A glutamate on the chemosensory pili system protein ChpC, from Thiohalophilus, meets the starting binder in two ways: it forms salt bridges with lysines on a helix, and it shares a backbone hydrogen bond with a strand. Nearby, the target offers a hydrophobic patch and a cluster of aspartates.

Target sequence: MAEITPINTRRDGMAVTGKQASDAVHCLQIPMYEESILLPNAAVAEVVGYLEPEPQPGAPDWYLGKITWREHKVPLVSFEVASGGQDPGALDGARVAVLNTLQGNPRLPYIAIVTQGLPSLKLAREEQVTPDSRDLGDRQSIAGFVQLDGVSLVVPDIDDLESRIQRLQVV

The starting minibinder, 81 residues long: MAKKKYKKRVIPLDKNPSLEEAKEQLKAGLKELGLKIFLMLPPFKRNGKISAYVDAEDEDGNPAPLIVKDSNAAIVLIKVN

The two are predicted to dock like this:
Amino acid sequence: MAEITPINTRRDGMAVTGKQASDAVHCLQIPMYEESILLPNAAVAEVVGYLEPEPQPGAPDWYLGKITWREHKVPLVSFEVASGGQDPGALDGARVAVLNTLQGNPRLPYIAIVTQGLPSLKLAREEQVTPDSRDLGDRQSIAGFVQLDGVSLVVPDIDDLESRIQRLQVV
Amino acid sequence: MAKKKYKKRVIPLDKNPSLEEAKEQLKAGLKELGLKIFLMLPPFKRNGKISAYVDAEDEDGNPAPLIVKDSNAAIVLIKVN
């Protein structure tokens, strides 16, 4: 049936309307440079067009500055650089994924990452998302790797990234 | 825009479970709390704690995006508006 007319729910990002445990499962696959992130929809507050951050002198290369989003000043990071991946360089087609933070700090309700294109909704049953045994090596802020439809995807450690941002004392 | 609020719920769990055992125990605990589970990503271990991202919600439709297990219990943060 058409999902376009939930009868009494909000339309902020992925609305939860009439959802059943075994029906449409919504994950967001977020394109990054030479890899992609997988997160459940609940972890993502919104995906917006690229917003130019206000830079922070002296910040590490992965911290790009703060963006203004819905009247919040939101830290924006390059997840590739923060996690020990490959620096993407160019930002053509970039988007911003605003993520819900998990530590309950009222001064840091959101963080954001730069994406390498438009994230896509993945309808996956839980059994389709399986652990990938790749070695983390020296990578940081990664919870683990998973496989979905033959693709290896990165699950970020949002809690760790949140803590790293707090240590910069920019919030 | 509503302020972010979280309601904490606690799930008792076995000590030192495997990640697979933790996944099963977390799911059972979420169901006992009345949470509807749509998806749980494979759990991971960080700093001796086990965490899992979930797509789950309470009876009012409030989402619970993360579970963090310490020692022998897990804390579920349910976002309320």
């Amino acid at each position: 049936m058409a999902e376009i007319t939930p009868i009494n729910t909000r339309r902020d990002g992925m609305a939860v309307t009439g959802k059943q445990a075994s029906d449409a499962v919504h994950c967001l696959q977020i394109p990054m440079y030479e890899e992609s992130i997988l997160l459940p929809n609940a972890a993502v507050a919104e995906v917006v067009g690229y917003l130019e951050p206000e830079p922070q002198p002296g910040a590490p290369d992965w911290y790009l500055g703060k963006i203004t989003w819905r009247e919040h000043k939101v830290p924006l990071v390059s997840f590739e650089v923060a996690s020990g991946g490959q620096d993407p360089g160019a930002l053509d087609g970039a988007r911003v994924a605003v993520l819900n933070t998990l530590q309950g700090n009222p001064r840091l309700p959101y963080i954001a990452i730069v994406t390498q294109g438009l994230p896509s909704l993945k309808l996956a049953r839980e059994e389709q998302v399986t652990p990938d045994s790749r070695d983390l090596g020296d990578r940081q802020s990664i919870a683990g790797f998973v496989q979905l439809d033959g693709v290896s995807l990165v699950v970020p450690d949002i809690d760790d990234l949140e803590s790293r941002i707090q240590r910069l004392q920019v919030v | 825009m509503a302020k972010k609020k979280y309601k904490k719920r606690v799930i008792p769990l076995d000590k030192n479970p495997s990640l697979e055992e933790a996944k099963e125990q977390l799911k059972a605990g979420l169901k006992e709390l009345g949470l509807k589970i749509f998806l749980m990503l494979p759990p991971f271990k960080r700093n001796g704690k086990i965490s899992a991202y979930v797509d789950a919600e309470d009876e009012d439709g409030n989402p619970a995006p993360l579970i963090v297990k310490d020692s022998n219990a897990a804390i579920v943060l349910i976002k309320v508006n």

All structures and effects on binding here are computed, not measured. Each trial mutates the working design, meaning the best binder so far. At the start, binder Lys23, Lys27 and Met40 engage that glutamate, target Glu126, while binder Leu41 and Tyr53 rest on target Pro40 and Val155.

What happens with p.Phe38His in strand 2 and p.Val54Arg in strand 4?

Result: Predicted affinity decreases sharply. Binder Phe38 only grazes target Val25, as Val54 does target Pro40 and Ala42, yet the variant cannot be placed with confidence. A long, charged arginine may fit poorly beside those nonpolar residues, though the histidine could also contribute.

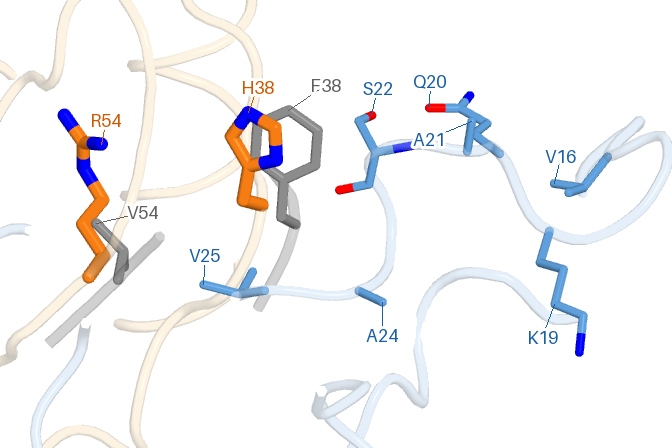
The mutations p.Phe38His and p.Val54Arg with target Ala24 and Val25, showing old side chains in gray, new ones in orange and target residues in blue. Here and below, any dashes link polar atoms that lie close in one sampled model; the discussion ignores those that don't recur across predictions.

How does the binder fare with p.Lys4Arg in a loop and p.Arg46Tyr in strand 3?

Result: The modelled interaction gets much weaker, with no reliable pose. Binder Lys4 originally hydrogen-bonds to target Asn100, and Arg46 forms a salt bridge with target Asp157. Position 4 keeps its charge, so the charge lost beside the aspartates is the likelier cause.

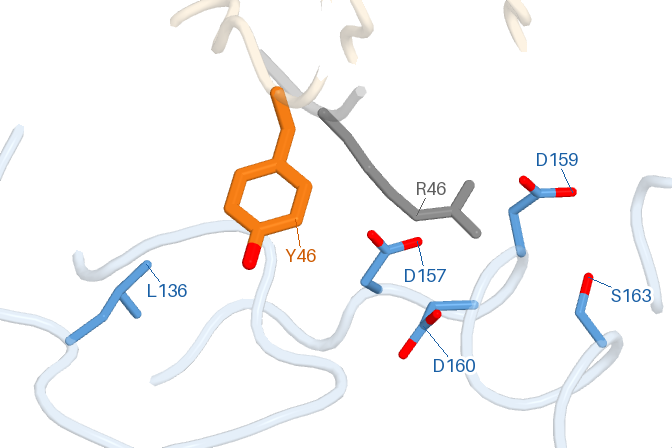
The mutation p.Arg46Tyr, overlaid on the earlier pose, with target Asp157, Asp159 and Asp160.

What about p.Phe38Val with the loop mutation p.Leu41Met?

Result: Predicted affinity decreases. Methionine keeps leucine's contacts with target Pro40 and Val155 and adds target Leu38 and Leu39, while binder Val38 lies against target His26. However, binder Met40 loses its backbone hydrogen bond to target Glu126, and binder Leu39 leaves target Cys27. The extra packing may come at the cost of unsettling strand 2.

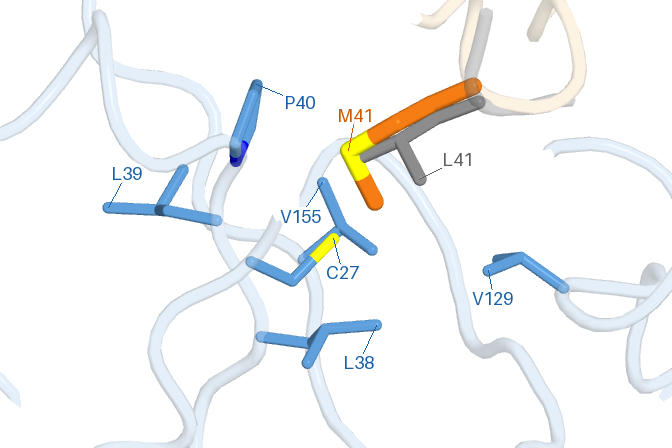
The mutation p.Leu41Met with target Leu38, Leu39, Pro40 and Val155.

What do p.Phe44Ile and p.Arg46Asn do together in strand 3?

Result: They make the modelled interaction far weaker, and the binder's placement becomes uncertain. Phe44 had offered an aromatic ring to target Ala143, and Arg46 a positive charge to target Asp157. Isoleucine is smaller than phenylalanine, and neutral asparagine cannot form a salt bridge.

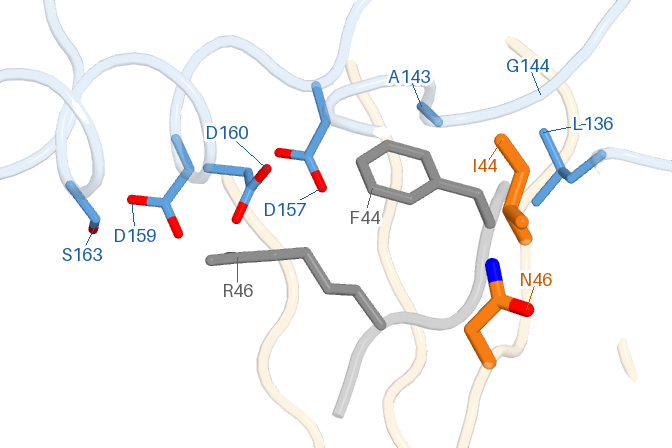
The mutations p.Phe44Ile and p.Arg46Asn, overlaid on the earlier pose, with target Ala143 and Asp157.

Where does p.Phe38Lys lead when paired with p.Asn81Gln at the binder's C-terminus?

Result: Predicted affinity is essentially unchanged, and neither mutation is kept. Lys38 lies against target Val25, presumably using its hydrocarbon stem, and position 81 has no lasting contact before or after. Binder Lys4 lets go of target Asn100 and Tyr110, and binder Leu39 of target Cys27, suggesting that these contacts are dispensable.

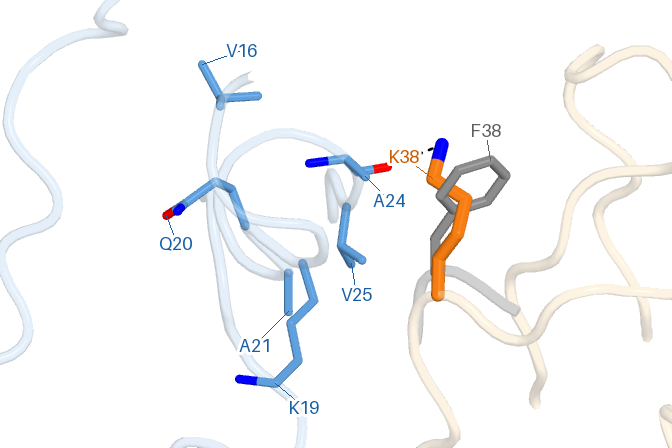
The mutation p.Phe38Lys with target Ala24 and Val25.

What comes of p.Glu24Arg in helix 1 alongside p.Phe44Ile?

Result: The modelled interaction gets weaker. Neither residue at binder position 24 steadily touches the target, and Ile44 still meets target Ala143. Binder Lys79 replaces Lys4 in bonding to target Asn100, but the backbone bond from binder Met40 to target Glu126 disappears. The setback is milder than when Ile44 came with Asn46, which hints that Arg46 matters.

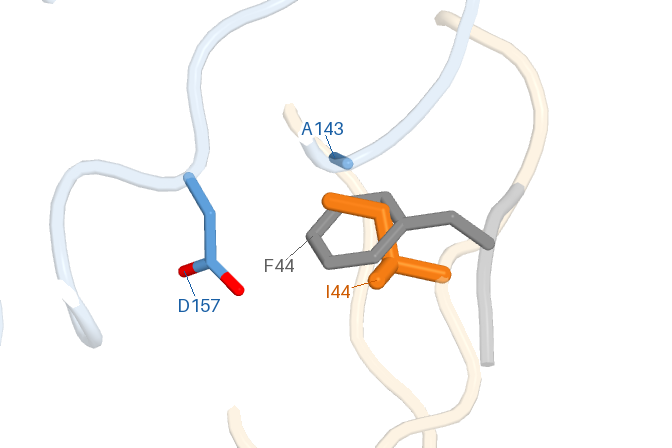
The mutation p.Phe44Ile with target Ala143 and Asp157.

How do p.Met40Leu in strand 2 and p.Tyr53Leu in strand 4 play out?

Result: There is a large decrease in predicted affinity, and no trustworthy pose. Binder Tyr53 nestles among target Leu39, Pro40, Leu102, Val155 and Ile158, and hydrogen-bonds to the backbone of Pro156 and Ile158. Leucine has neither its ring nor its hydroxyl. That probably matters more than replacing Met40, whose link to target Glu126 is a backbone bond.

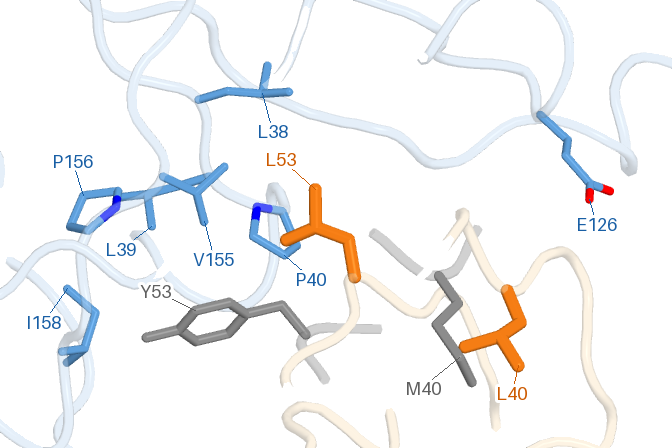
The mutations p.Met40Leu and p.Tyr53Leu with target Pro40, Glu126, Pro156 and Ile158.

And if the same strands carry p.Leu39Ala and p.Tyr53Thr?

Result: The modelled interaction again gets much weaker, leaving the pose unresolved. Binder Leu39 had covered target Val25, Cys27 and Glu126, so both mutations remove packing surface. Threonine has a hydroxyl, but is probably too short to put it where tyrosine does.

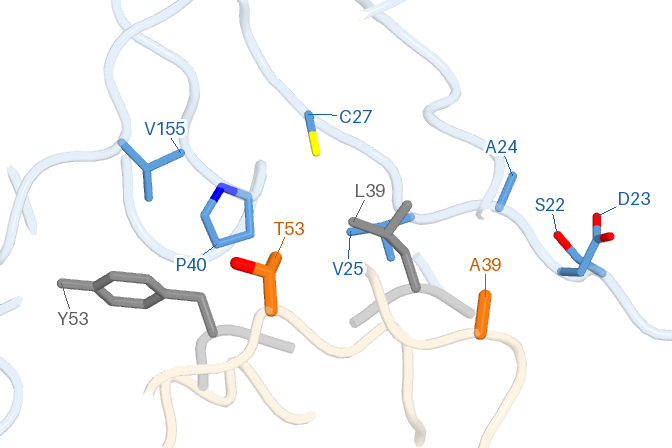
The mutations p.Leu39Ala and p.Tyr53Thr with target Val25, Cys27, Pro40 and Val155.

What is the effect of p.Lys27Arg in helix 1 plus p.Asp55Thr in strand 4?

Result: Predicted affinity decreases, and the binder's position is uncertain. Arginine could in principle preserve Lys27's salt bridge to target Glu126, and Asp55 only brushes target His26 and Pro40. These contacts do not explain the loss.

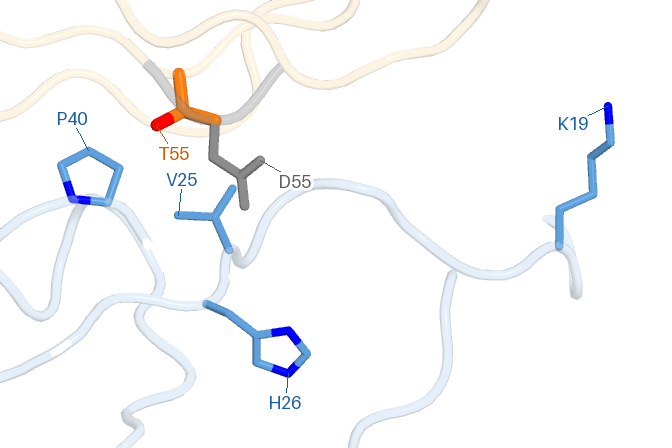
The mutation p.Asp55Thr with target His26 and Pro40.

What follows from combining p.Leu41Val and p.Asp55Ile?

Result: A far weaker modelled interaction follows, without a dependable pose. The shorter valine may fail to reach target Pro40 and Val155 as Leu41 does. Isoleucine also puts a branched hydrophobic group in place of the binder's Asp55, and the two effects cannot be separated.

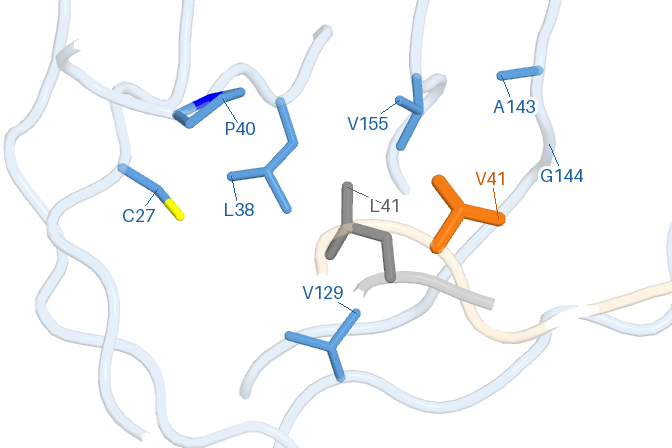
The mutation p.Leu41Val with target Leu38, Pro40 and Val155.

What do the loop mutations p.Asn47Arg and p.Asn81Glu bring?

Result: Predicted affinity increases, and both enter the working design. Neither position makes a steady target contact, before or after. Elsewhere, binder Phe44 gains target Val155, binder Phe38 and Leu39 gain target His26, and Leu39 leaves target Val25. Arg47 might favor the acidic surface from a distance, but direct contacts do not account for the gain, and neither mutation is tested alone.

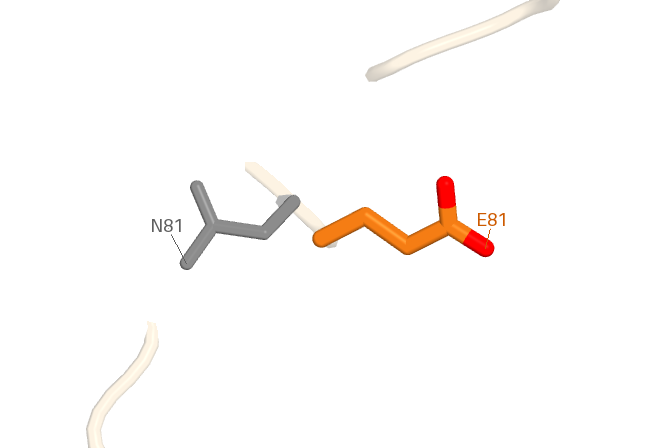
The mutation p.Asn81Glu, with the old binder overlaid on the new pose and no target residue near enough to draw.

How does this working design respond to p.Lys27Arg and p.Val54Tyr?

Result: Its modelled interaction gets much weaker, and no convincing pose emerges. Arginine may alter the pairing with target Glu126, while tyrosine may crowd target Pro40. Both larger replacements for binder Val54 have accompanied large losses, suggesting limited room there.

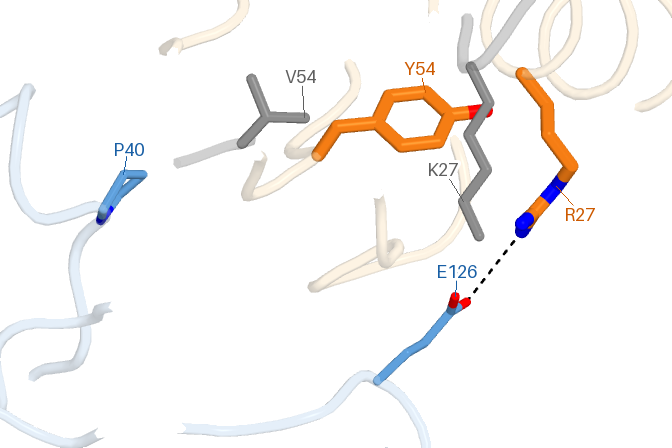
The mutations p.Lys27Arg and p.Val54Tyr with target Pro40 and Glu126.

What happens when strand 5 takes p.Pro65Arg and p.Lys69Arg?

Result: The modelled interaction gets stronger, and both mutations are carried forward. Pro65 had touched target Ala42, Ala43 and Leu102. Arg65 keeps Leu102, reaches target Asn100 and hydrogen-bonds to the backbone of target Thr101, where proline has no donor to offer. Arg69 preserves Lys69's salt bridge to target Asp159.

Elsewhere, binder Arg46 gains a hydrogen bond to the backbone of target Gly137, and binder Phe38 and Leu39 shift from target His26 to Val25. Arg65's reach into the target loop is a plausible explanation, although Arg69 may share the credit.

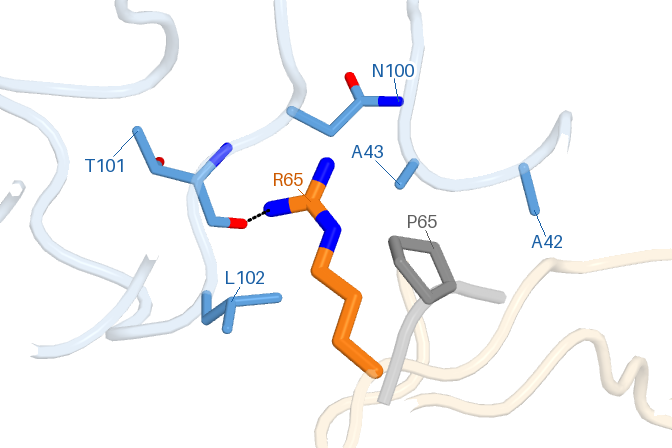
The mutation p.Pro65Arg with target Ala42, Asn100, Thr101 and Leu102.

What about p.Phe38Val together with p.Lys49Asn in strand 4?

Result: Predicted affinity decreases steeply, and the variant has no reliable placement. In the working design, Phe38 rests on target Val25 and Lys49 forms salt bridges with target Asp157 and Asp159. Val38 appeared earlier with a milder loss, so suspicion falls on removing the lysine's charge.

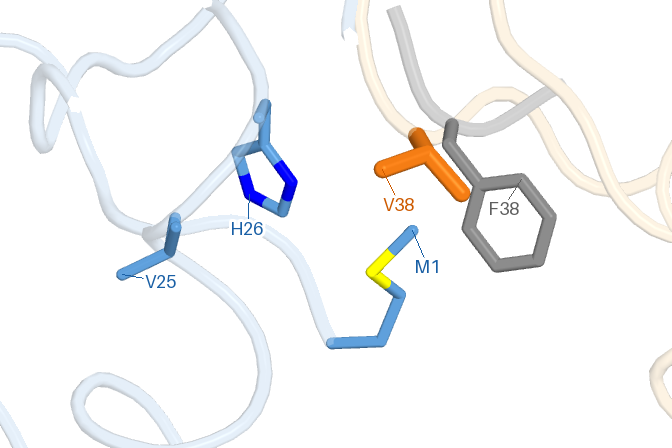
The mutation p.Phe38Val with target Val25 and His26.

How do p.Leu41Val and p.Tyr53Leu behave as a pair?

Result: The modelled interaction becomes far weaker, with the pose in doubt. Both original side chains press on target Pro40 and Val155, so shrinking them probably leaves this patch poorly covered. The tyrosine hydroxyl, suited to bonding with the target backbone, goes too.

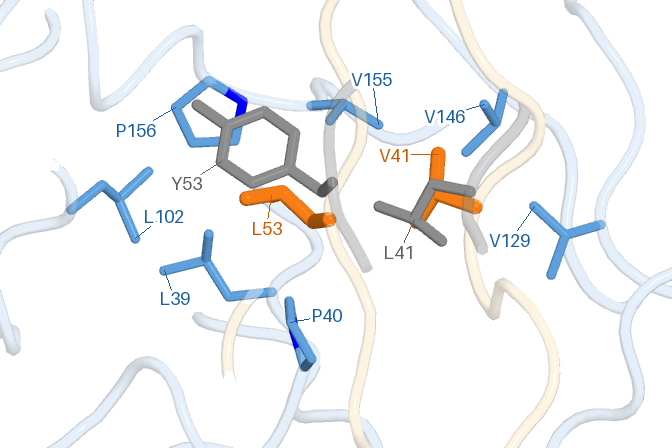
The mutations p.Leu41Val and p.Tyr53Leu with target Pro40, Val155 and Pro156.

Where do p.Met40Val and p.Phe44Asn take the design?

Result: Predicted affinity decreases greatly, and the complex cannot be modelled confidently. By now binder Phe44 lies across target Ala143, Gly144, Phe145, Val146 and Val155, a nonpolar surface that small, polar asparagine should suit poorly. Branched Val40 might also disturb the backbone bond to target Glu126.

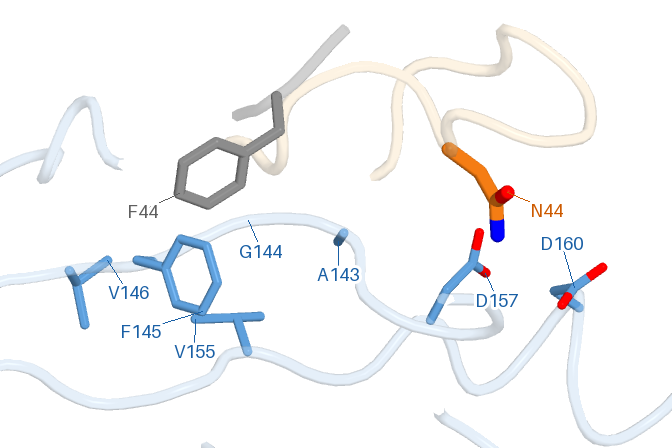
The mutation p.Phe44Asn, overlaid on the earlier pose, with target Ala143, Phe145, Val146 and Val155.

What comes of the loop mutation p.Pro42Ile with p.Lys49His?

Result: The modelled interaction gets much weaker, with no clear pose. Binder Pro42 fits against target Val129, Thr130, Pro131 and Val146, and its ring may hold the loop in shape. Histidine, mostly uncharged at neutral pH, is an unlikely substitute for Lys49 beside target Asp157 and Asp159. Either mutation could be responsible.

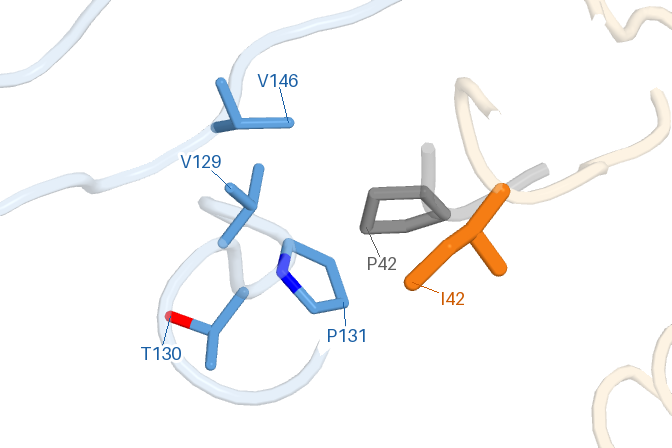
The mutation p.Pro42Ile, overlaid on the earlier pose, with target Val129, Thr130, Pro131 and Val146.

The best design overall carries p.Asn47Arg, p.Pro65Arg, p.Lys69Arg and p.Asn81Glu. Its predicted affinity is far higher than that of the starting binder, and its interface is modelled with confidence.

Final sequence: MAKKKYKKRVIPLDKNPSLEEAKEQLKAGLKELGLKIFLMLPPFKRRGKISAYVDAEDEDGNPARLIVRDSNAAIVLIKVE

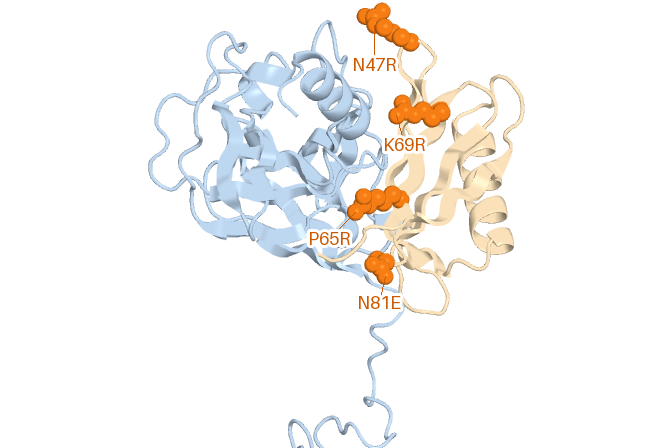
The final complex, with the target in pale blue, the binder in pale orange and side chains that differ from the start as orange spheres.

What does ChpC want from a binder? Mutations came in pairs, so individual preferences are inferences, but the predictions favor a well-filled hydrophobic center. Binder Leu41 and Tyr53 cover target Pro40 and Val155, with the tyrosine also bonding to the target backbone. Binder Phe44 spreads an aromatic ring over target Ala143 to Val146, Pro42 fits beside target Pro131, and binder Leu39 covers target Val25 and Cys27.

Around that center, the predictions favor long, positive side chains: binder Lys23 and Lys27 at target Glu126, Lys49 at target Asp157 and Asp159, and Arg69 at Asp159. Binder Arg46 and Arg65 supply hydrogen bonds to the backbone of target loops, at Gly137 and Arg139 for the former and Thr101 for the latter. Strand 2 is best seated so that binder Met40 keeps its backbone bond to target Glu126.

The predictions disfavor shrinking the central hydrophobic side chains, putting bulky residues at binder position 54, and removing the positive charges at binder positions 46 and 49.